The target is a PqqD family protein from an Acidimicrobiia bacterium. Its site consists of β-strands bordered by helices and acidic loops, and the binder is a 126-residue nanobody, numbered sequentially along its chain. All structures and binding effects described here, however plausible, are computed rather than measured.

Target sequence: MTDDYKGWDPLDETRNVVLASDALLQELPDGEAVILHMGSEVYYSLDGVALDMWKAIGEADSLAEAREHLASLYEVNVETLANDIRELVVDLESRGLVQII

Starting nanobody: QVQLQESGGGLVQAGGSLRLSCAASGSTFRIYVMGWYRQAPGKEREFVAGIPWSGLAIYADSVKGRFTISRDNAKNTVYLQMNSLKPEDTAVYYCAVNTVLGGIREIQSEDFYDYWGQGTQVTVSS

Here is the predicted structure of the unmutated complex.
Amino acid sequence: MTDDYKGWDPLDETRNVVLASDALLQELPDGEAVILHMGSEVYYSLDGVALDMWKAIGEADSLAEAREHLASLYEVNVETLANDIRELVVDLESRGLVQII
Amino acid sequence: QVQLQESGGGLVQAGGSLRLSCAASGSTFRIYVMGWYRQAPGKEREFVAGIPWSGLAIYADSVKGRFTISRDNAKNTVYLQMNSLKPEDTAVYYCAVNTVLGGIREIQSEDFYDYWGQGTQVTVSS
């Protein structure tokens, strides 16, 4: 992996993630969602777990806070959850759906 | 197992209209997104329109303002109203549906859809 993020360490959960202002969320029945990224005009589907992570990331002041919230919802290994959140954040950022600050 | 049956294709003069229908049948389960693709001779299949369960319509730029997608969730049926047809709209039109979600996925990508119809020919003469 190239070192594109000198200011971002995937292990640094003190960083915050801001949802893109042009990412429009529409929740679907059964707890899934669609996101329209207006800048690219691309539509994304999110399953229920991805939607929970999206909401937690957007509401939290740090990735650590988002992880703690998600841990209260799921009986899952903390290290596994942290890795899943990091993978989602990297993916979302690559698509322009979030900004790491 | 889902089966898709398109109908409504045919020959029409430029400027005319057609309405395509596609009914999904088989095991009862949630169909999250229904959509239409088309393939003209010698070209790659391209996204035309898609509509999630919520009804938020998604269109390719080439058809915006001319085509309208809608769905009837009770009948698991999707429709494509095609107005102001042009010769370049000539193609086989395929119905496609997504029944399996996973993570985050692009709705406009072909690999998002897990069931496809056999297609219906639309021919627009000048």
């Amino acid at each position: 992996m190239t070192d594109d993020y000198k200011g971002w360490d995937p292990l640094d959960e003190t960083r915050n993630v801001v949802l893109a202002s042009d990412a429009l969320l529409q929740e679907l029945p059964d707890g899934e969602a669609v996101i329209l990224h207006m800048g690219s005009e691309v539509y994304y589907s999110l399953d229920g777990v991805a939607l929970d992570m999206w909401k937690a990331i957007g509401e939290a002041d740090s990735l650590a806070e988002a992880r703690e919230h998600l841990a209260s919802l799921y009986e899952v290994n903390v290290e596994t959850l942290a890795n899943d959140i990091r993978e989602l954040v990297v993916d979302l950022e690559s698509r322009g759906l979030v900004q790491i600050i | 197992q889902v089966q898709l049956q398109e109908s409504g294709g045919g020959l029409v003069q430029a400027g005319g209209s057609l309405r395509l229908s596609c009914a999904a049948s088989g095991s009862t389960f949630r169909i999250y997104v229904m959509g239409w693709y088309r393939q003209a001779p010698g070209k790659e299949r391209e996204f035309v329109a898609g509509i999630p369960w919520s009804g938020l319509a998604i269109y390719a730029d080439s058809v915006k303002g001319r085509f309208t997608i809608s769905r009837d969730n009770a009948k698991n049926t999707v429709y494509l109203q095609m107005n102001s047809l042009k010769p370049e709209d000539t193609a086989v039109y395929y119905c496609a549906v997504n029944t399996v979600l996973g993570g985050i996925r692009e709705i406009q990508s072909e690999d998002f859809y897990d069931y496809w119809g056999q297609g219906t020919q639309v021919t627009v003469s000048s």

In the starting design, which serves as the first lead, CDR3 runs along a target strand. Binder G103, R105 and I107 form backbone hydrogen bonds with target D47, S45 and Y43, respectively. CDR2 rests against target Q26, L28 and Y43, and R30 in CDR1 forms a salt bridge with target D30.

The first variant is W53E+I104L+R105Q. In CDR2, W53 only grazes target P29, while in CDR3, I104 lies against target Y44 and L46 and R105 pairs with the backbone of target S45. This binder is predicted to be a much stronger hit than the start and becomes the current lead. L104 additionally reaches target L92 and L97, Q105 keeps the backbone bond, E53 has no steady partner, and binder R30 gains a salt bridge with target E32. Better hydrophobic packing or removal of a little-used tryptophan could contribute, but the comparison does not separate the substitutions.

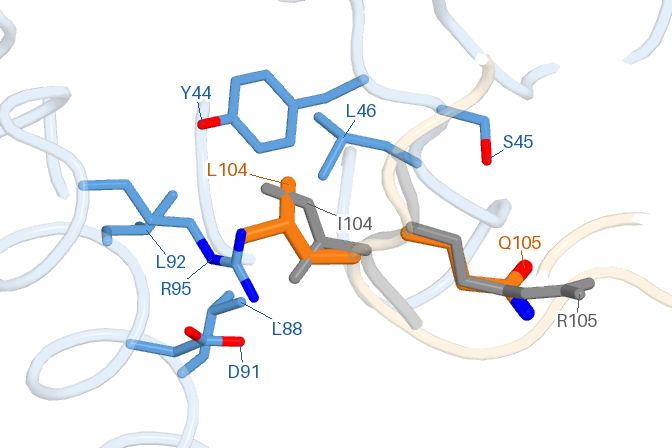
I104L and R105Q near target Y44, S45, L46 and L92, with old side chains in gray, new ones in orange and target residues in blue. Throughout, dashed lines are the polar contacts of just the one model drawn; some don't hold up in repeat predictions, and the text doesn't count them.

S54Y+L56A+L104A alters a CDR2 serine that brushes target Q26 and L28, a nearby leucine resting on target Q26, and the leucine in the target's hydrophobic patch around Y44 and L46. Predicted binding worsens sharply, and the lead is kept. The variant cannot be placed reliably on the target, so lost packing from the short alanines is only a plausible explanation.

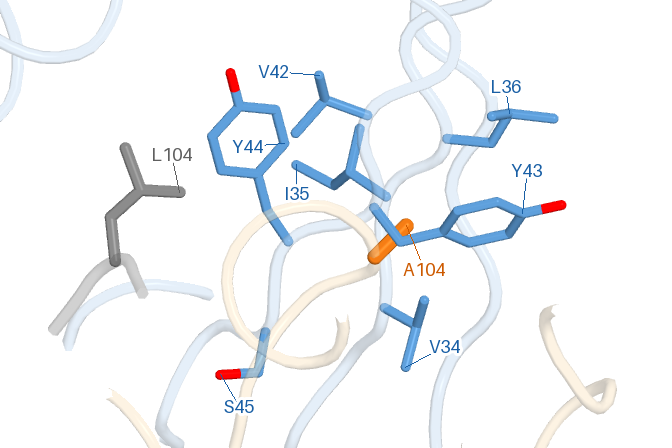
L104A, with the variant overlaid on the earlier design's pose, near target V34, Y43, Y44 and S45.

L104Q changes only the leucine that contacts target Y44, L46, L92 and L97. Compared with the current lead, it is predicted to reduce affinity greatly. No dependable binding arrangement emerges. Glutamine is close to leucine in size but polar, which suggests that this patch cannot repay the cost of taking an amide out of water.

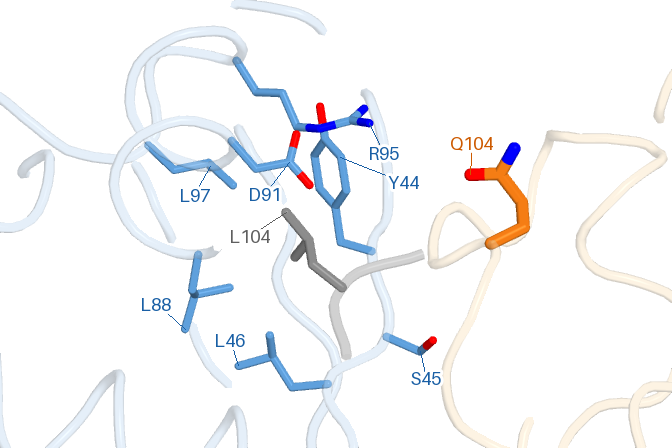
L104Q, superimposed on the earlier design's pose, beside target Y44, L46, L88 and L97.

R30S+Q105I+F112L replaces the arginine bridging to target D30 and E32, along with CDR3 residues that meet target S45 through the backbone (Q105) and by packing (F112). Together, the substitutions lower the binder's computed affinity steeply. Its position on the target becomes uncertain. Serine cannot form the salt bridges and leucine offers less surface than phenylalanine, though any of the changes could be responsible.

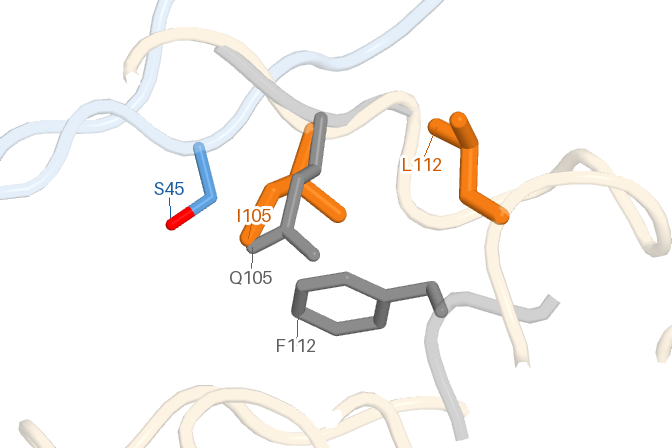
Q105I and F112L shown with target S45.

In Y32F+L101F+L104M, the original CDR1 tyrosine skims target E32, L101 in CDR3 lies against target E32 and D47, and L104 occupies the hydrophobic patch. Carrying these substitutions, the modelled complex appears far less stable than the current lead. Yet F101 adds contact with target S45 and L46, and M104 extends to target R95. The contacts do not explain the decline, although a bulky ring or a more flexible methionine might fit less well.

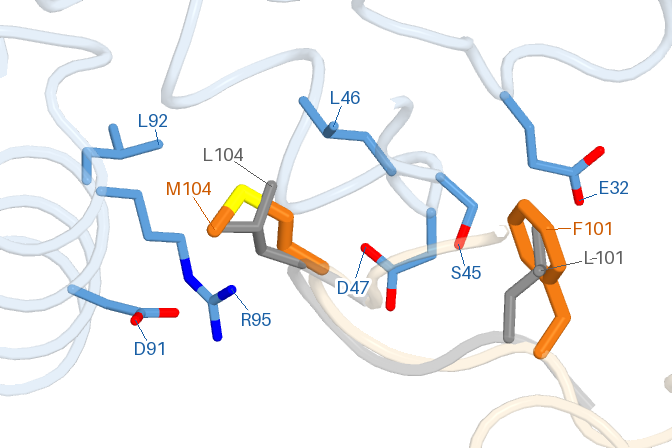
L104M and L101F among target E32, S45, L46, D47, L92 and R95.

R30Y+L101I+Q105D changes the salt-bridging arginine, the leucine beside target E32 and D47, and the glutamine paired with target S45. The predicted outcome for binding is a decline. Y30 hydrogen-bonds to target D30 in place of the salt bridges, I101 loses target E32, and D105 retains the backbone bond. Removing a positive charge and adding a negative one probably suits this acidic surface poorly.

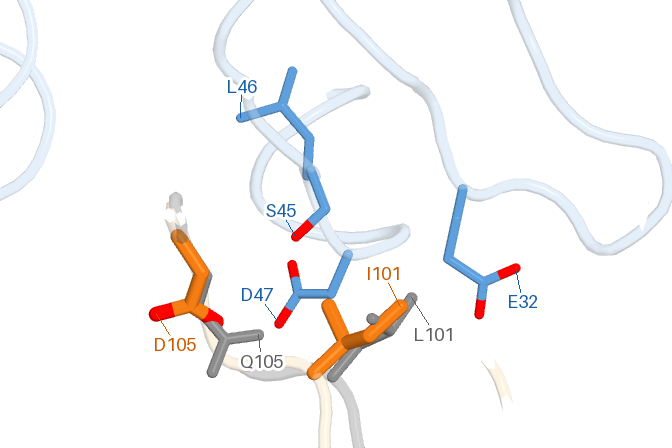
L101I and Q105D beside target E32, S45, L46 and D47.

P52F replaces a CDR2 proline that makes only marginal contact with target L28 and V34. The resulting binder is a stronger predicted hit and takes over as the current lead. F52 now packs against both residues. The larger nonpolar side chain probably covers a hydrophobic part of the target's strands that proline could hardly reach.

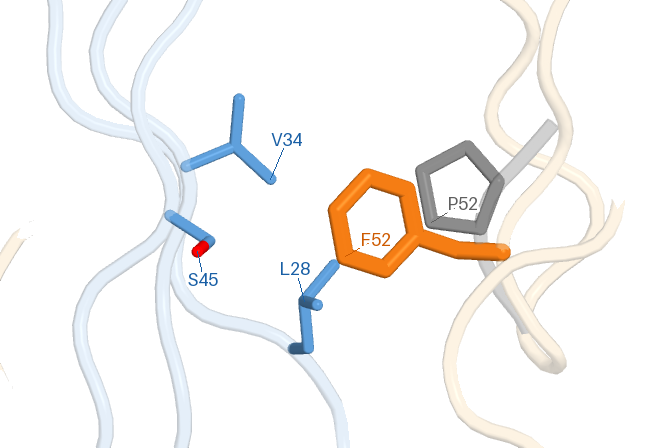
P52F with target L28, V34 and S45.

F52Q+L101F+F112Y exchanges that new phenylalanine, together with L101, which now rests on target E32, and F112, which rests on target S45. Binding is expected to worsen greatly. Q52 keeps target V34 but loses L28, Y112 scarcely reaches target S45, and binder L104 loses target D91 and L97. F101 gains target L46 and D47. Weaker nonpolar packing at position 52 would agree with the P52F result, but the other substitutions may share the cost.

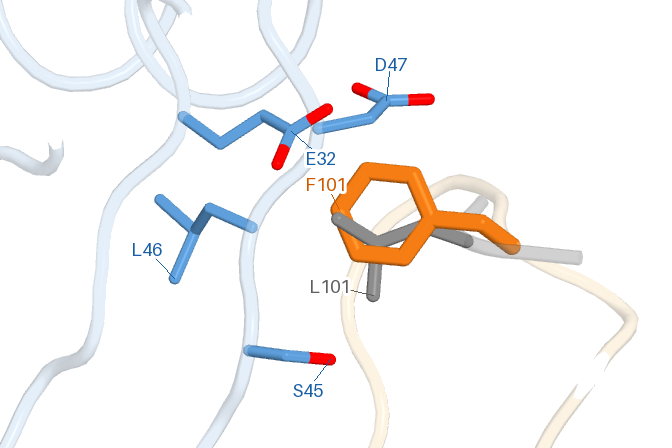
L101F next to target E32, S45, L46 and D47.

L56F+L104I+Q105R enlarges the CDR2 leucine touching target Q26 and V34, and restores the starting residues at the hydrophobic patch and opposite target S45. The combination is predicted to roughly preserve affinity and is not adopted. F56 adds target L28, I104 touches only target Y44 and L46, and R105 keeps the backbone bond. Tolerance of these reversions hints that W53E mattered in the first variant, although the background now differs.

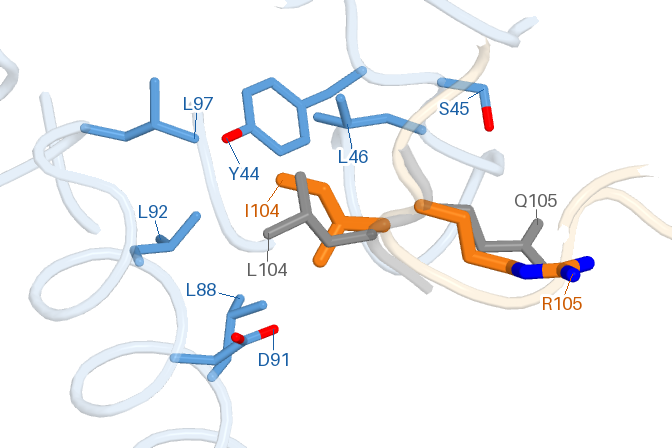
L104I and Q105R near target Y44, S45, L46, L92 and L97.

L56F alone replaces the same leucine against target Q26 and V34. It leaves computed affinity essentially unchanged, and the lead retains L56. The ring again reaches target L28, while binder R30 loses its packing against target D30. The extra contact apparently brings little net benefit in this setting.

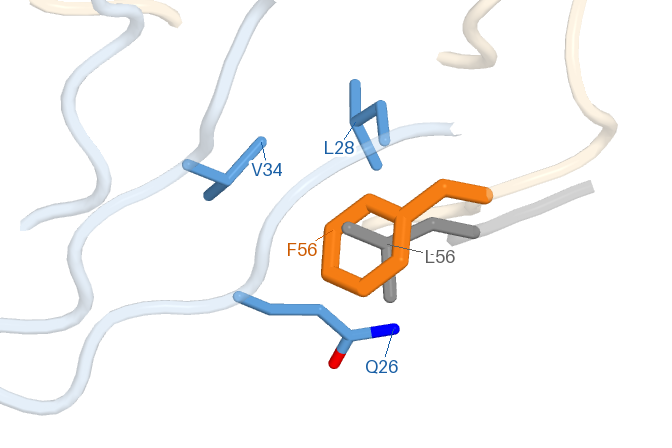
L56F with target Q26, L28 and V34.

I107G removes a CDR3 side chain that sits among target V34, Y43, Y44 and S45. The modelled complex appears much less stable than the current lead. The backbone bond to target Y43 survives, but the packing disappears, and binder F52 and S54 lose target L28 and P29, respectively. Isoleucine likely acts as an anchor that also helps seat CDR2, and glycine may further loosen the loop.

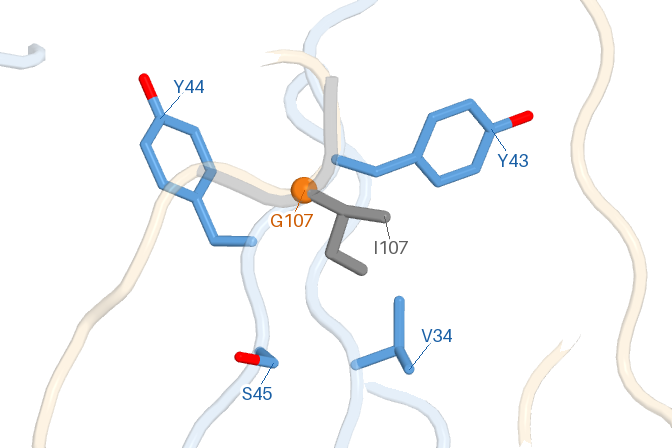
I107G with target V34, Y43, Y44 and S45.

Y32R+G102K+Q108W alters Y32 and G102, which lightly touch target E32 and D47, respectively, and Q108 in CDR3, which lies against target Y43 and hydrogen-bonds to its backbone. The outcome is a large decline in predicted binding. R32 forms a salt bridge with target E32, but binder R30 loses its own to that residue, and K102 still hardly engages target D47. W108 contacts target V42 and Y43 without the hydrogen bond. The variant may thus give up a useful polar bond while merely trading one salt bridge for another.

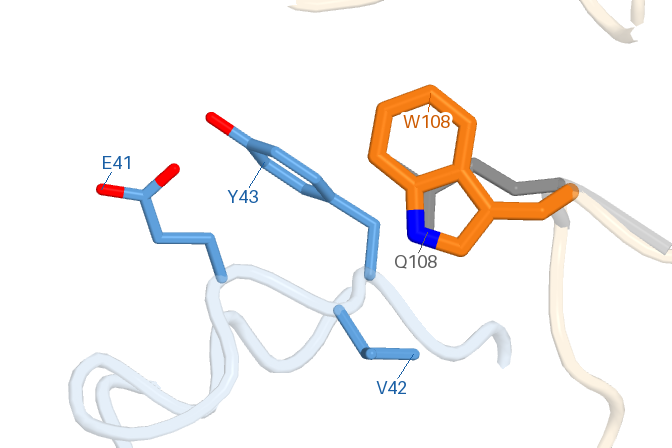
Q108W beside target E41, V42 and Y43.

I107S puts a small polar residue in place of the isoleucine contacting target V34 and Y43 through S45. This binder is predicted to be a far weaker hit than the current lead. Serine keeps the backbone bond but packs only against target Y43. Since it fares poorly without glycine's unusual flexibility, lost hydrophobic bulk is the likelier common cause.

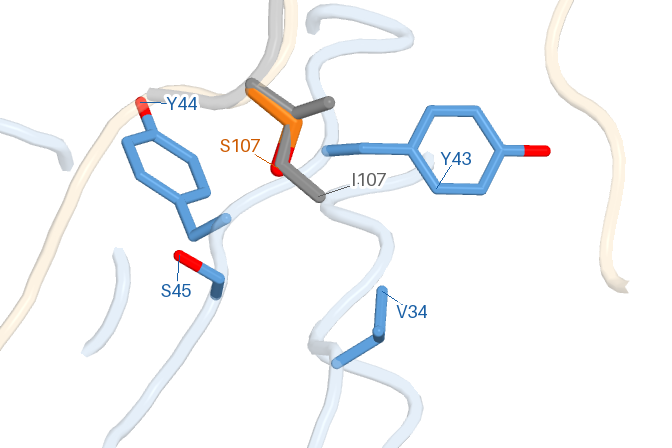
I107S among target V34, Y43, Y44 and S45.

Y32P replaces the CDR1 tyrosine that grazes target E32. Predicted binding holds, and the lead stays as it is. P32 makes no lasting contact with the target, and binder R30 no longer packs against target D30. The tyrosine ring seems to contribute little at this edge of the interface.

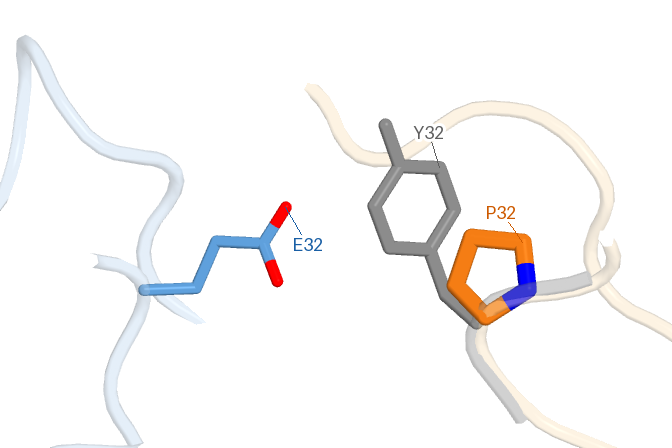
Y32P shown with target E32.

R30H+L104Y+I107L changes the arginine paired with target D30 and E32, the leucine in the hydrophobic patch, and the isoleucine between target V34 and Y43. Relative to the current lead, it is predicted to reduce affinity severely. H30 has no steady contact, and L107 loses target V34. Y104 hydrogen-bonds to target D91 and R95 and reaches target L88, but gives up L97. These new interactions apparently fail to offset the lost salt bridges and packing, or the tyrosine is itself a poor fit.

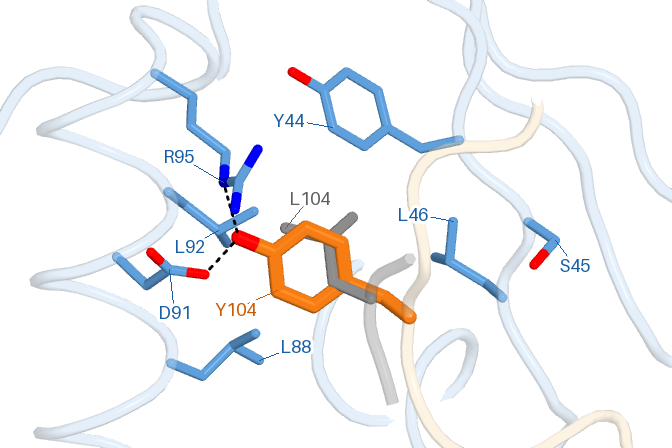
L104Y among target Y44, L46, L88, D91, L92 and R95.

L104I by itself shifts the branch point of the side chain touching target Y44, L46, D91, L92 and L97. It keeps modelled affinity about the same and is not carried forward. I104 contacts target Y44, L46 and L88, while binder E106 loses a salt bridge with target R95. Aliphatic packing against target Y44 and L46, common to both isomers, seems to matter more than the exact peripheral contacts.

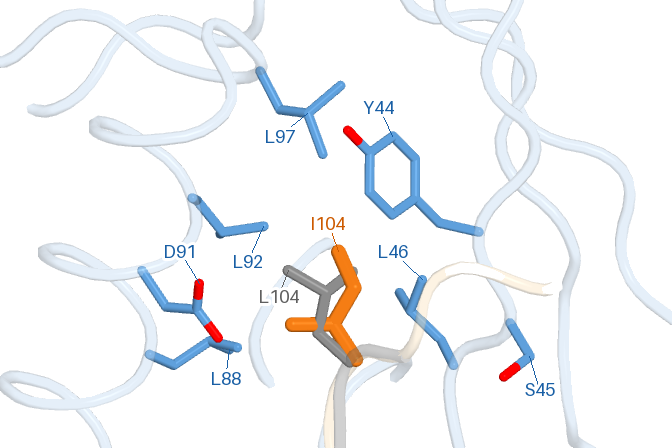
L104I near target Y44, L46, L88, D91, L92 and L97.

Y32P+L56F+G102D replaces the tyrosine skimming target E32, the leucine against target Q26 and V34, and the CDR3 glycine that just reaches target D47. Carrying these substitutions, the modelled complex appears more stable, and the variant becomes the current lead. P32 has no steady partner, F56 adds target L28, and D102 sits near the similarly charged target D47, which would ordinarily be unfavorable. Y32P and L56F are each neutral alone, so the gain may arise from G102D or from the combination. The contacts do not account for it, though proline and the loss of a glycine might restrain the loops usefully.

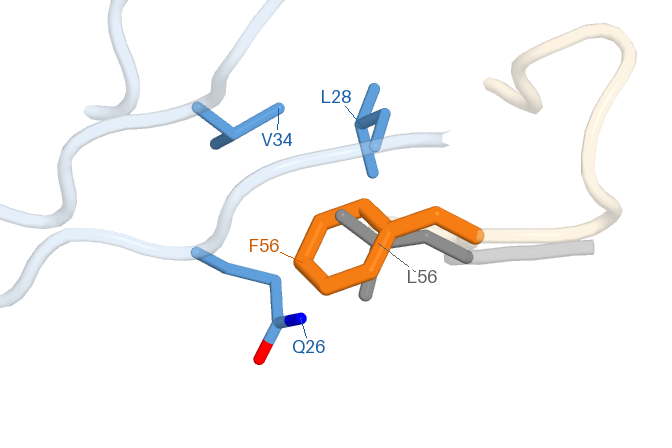
L56F beside target Q26, L28 and V34.

This lead is the best design overall. It carries Y32P+P52F+W53E+L56F+G102D+I104L+R105Q, has a confidently modelled interface, and is predicted to bind far better than the start.

Final nanobody: QVQLQESGGGLVQAGGSLRLSCAASGSTFRIPVMGWYRQAPGKEREFVAGIFESGFAIYADSVKGRFTISRDNAKNTVYLQMNSLKPEDTAVYYCAVNTVLDGLQEIQSEDFYDYWGQGTQVTVSS

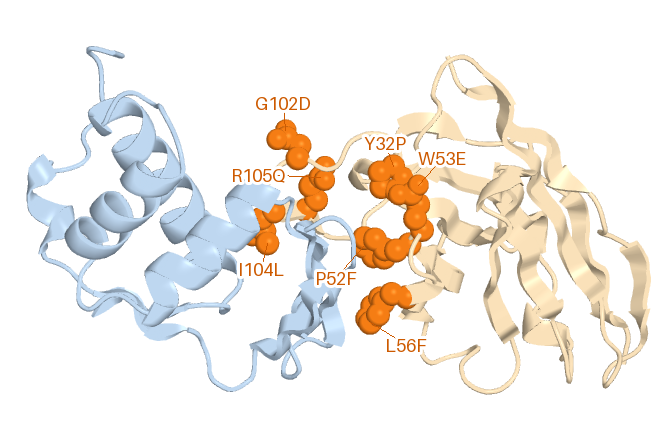
The whole final complex, with the target in pale blue, the binder in pale orange and side chains that differ from the start as orange spheres.

For this target, the predictions favor a CDR3 that pairs its backbone with target Y43, S45 and D47 and anchors that pairing with aliphatic side chains. The clearest preferences are isoleucine at binder position 107, reaching target V34, and leucine or isoleucine at 104, against target Y44 and L46. Binder position 105 works through its backbone and accepts glutamine or arginine. In CDR2, phenylalanine at 52 is favored for covering target L28 and V34, while 56 takes leucine or phenylalanine.

Evidence from combined substitutions is less direct, but supports keeping binder R30 opposite target D30 and E32, Q108 at the backbone of target Y43, and L101 and F112 alongside the paired strand. Binder E53 and D102 both arrive in variants with better predicted binding despite ending up near acidic target residues, so a nearby like charge need not rule out a design. The changes to avoid are small or polar residues at the binder's hydrophobic anchors and, less certainly, loss of R30 or larger aromatic side chains at 101, 104 and 108, where added contacts accompany weaker predicted binding.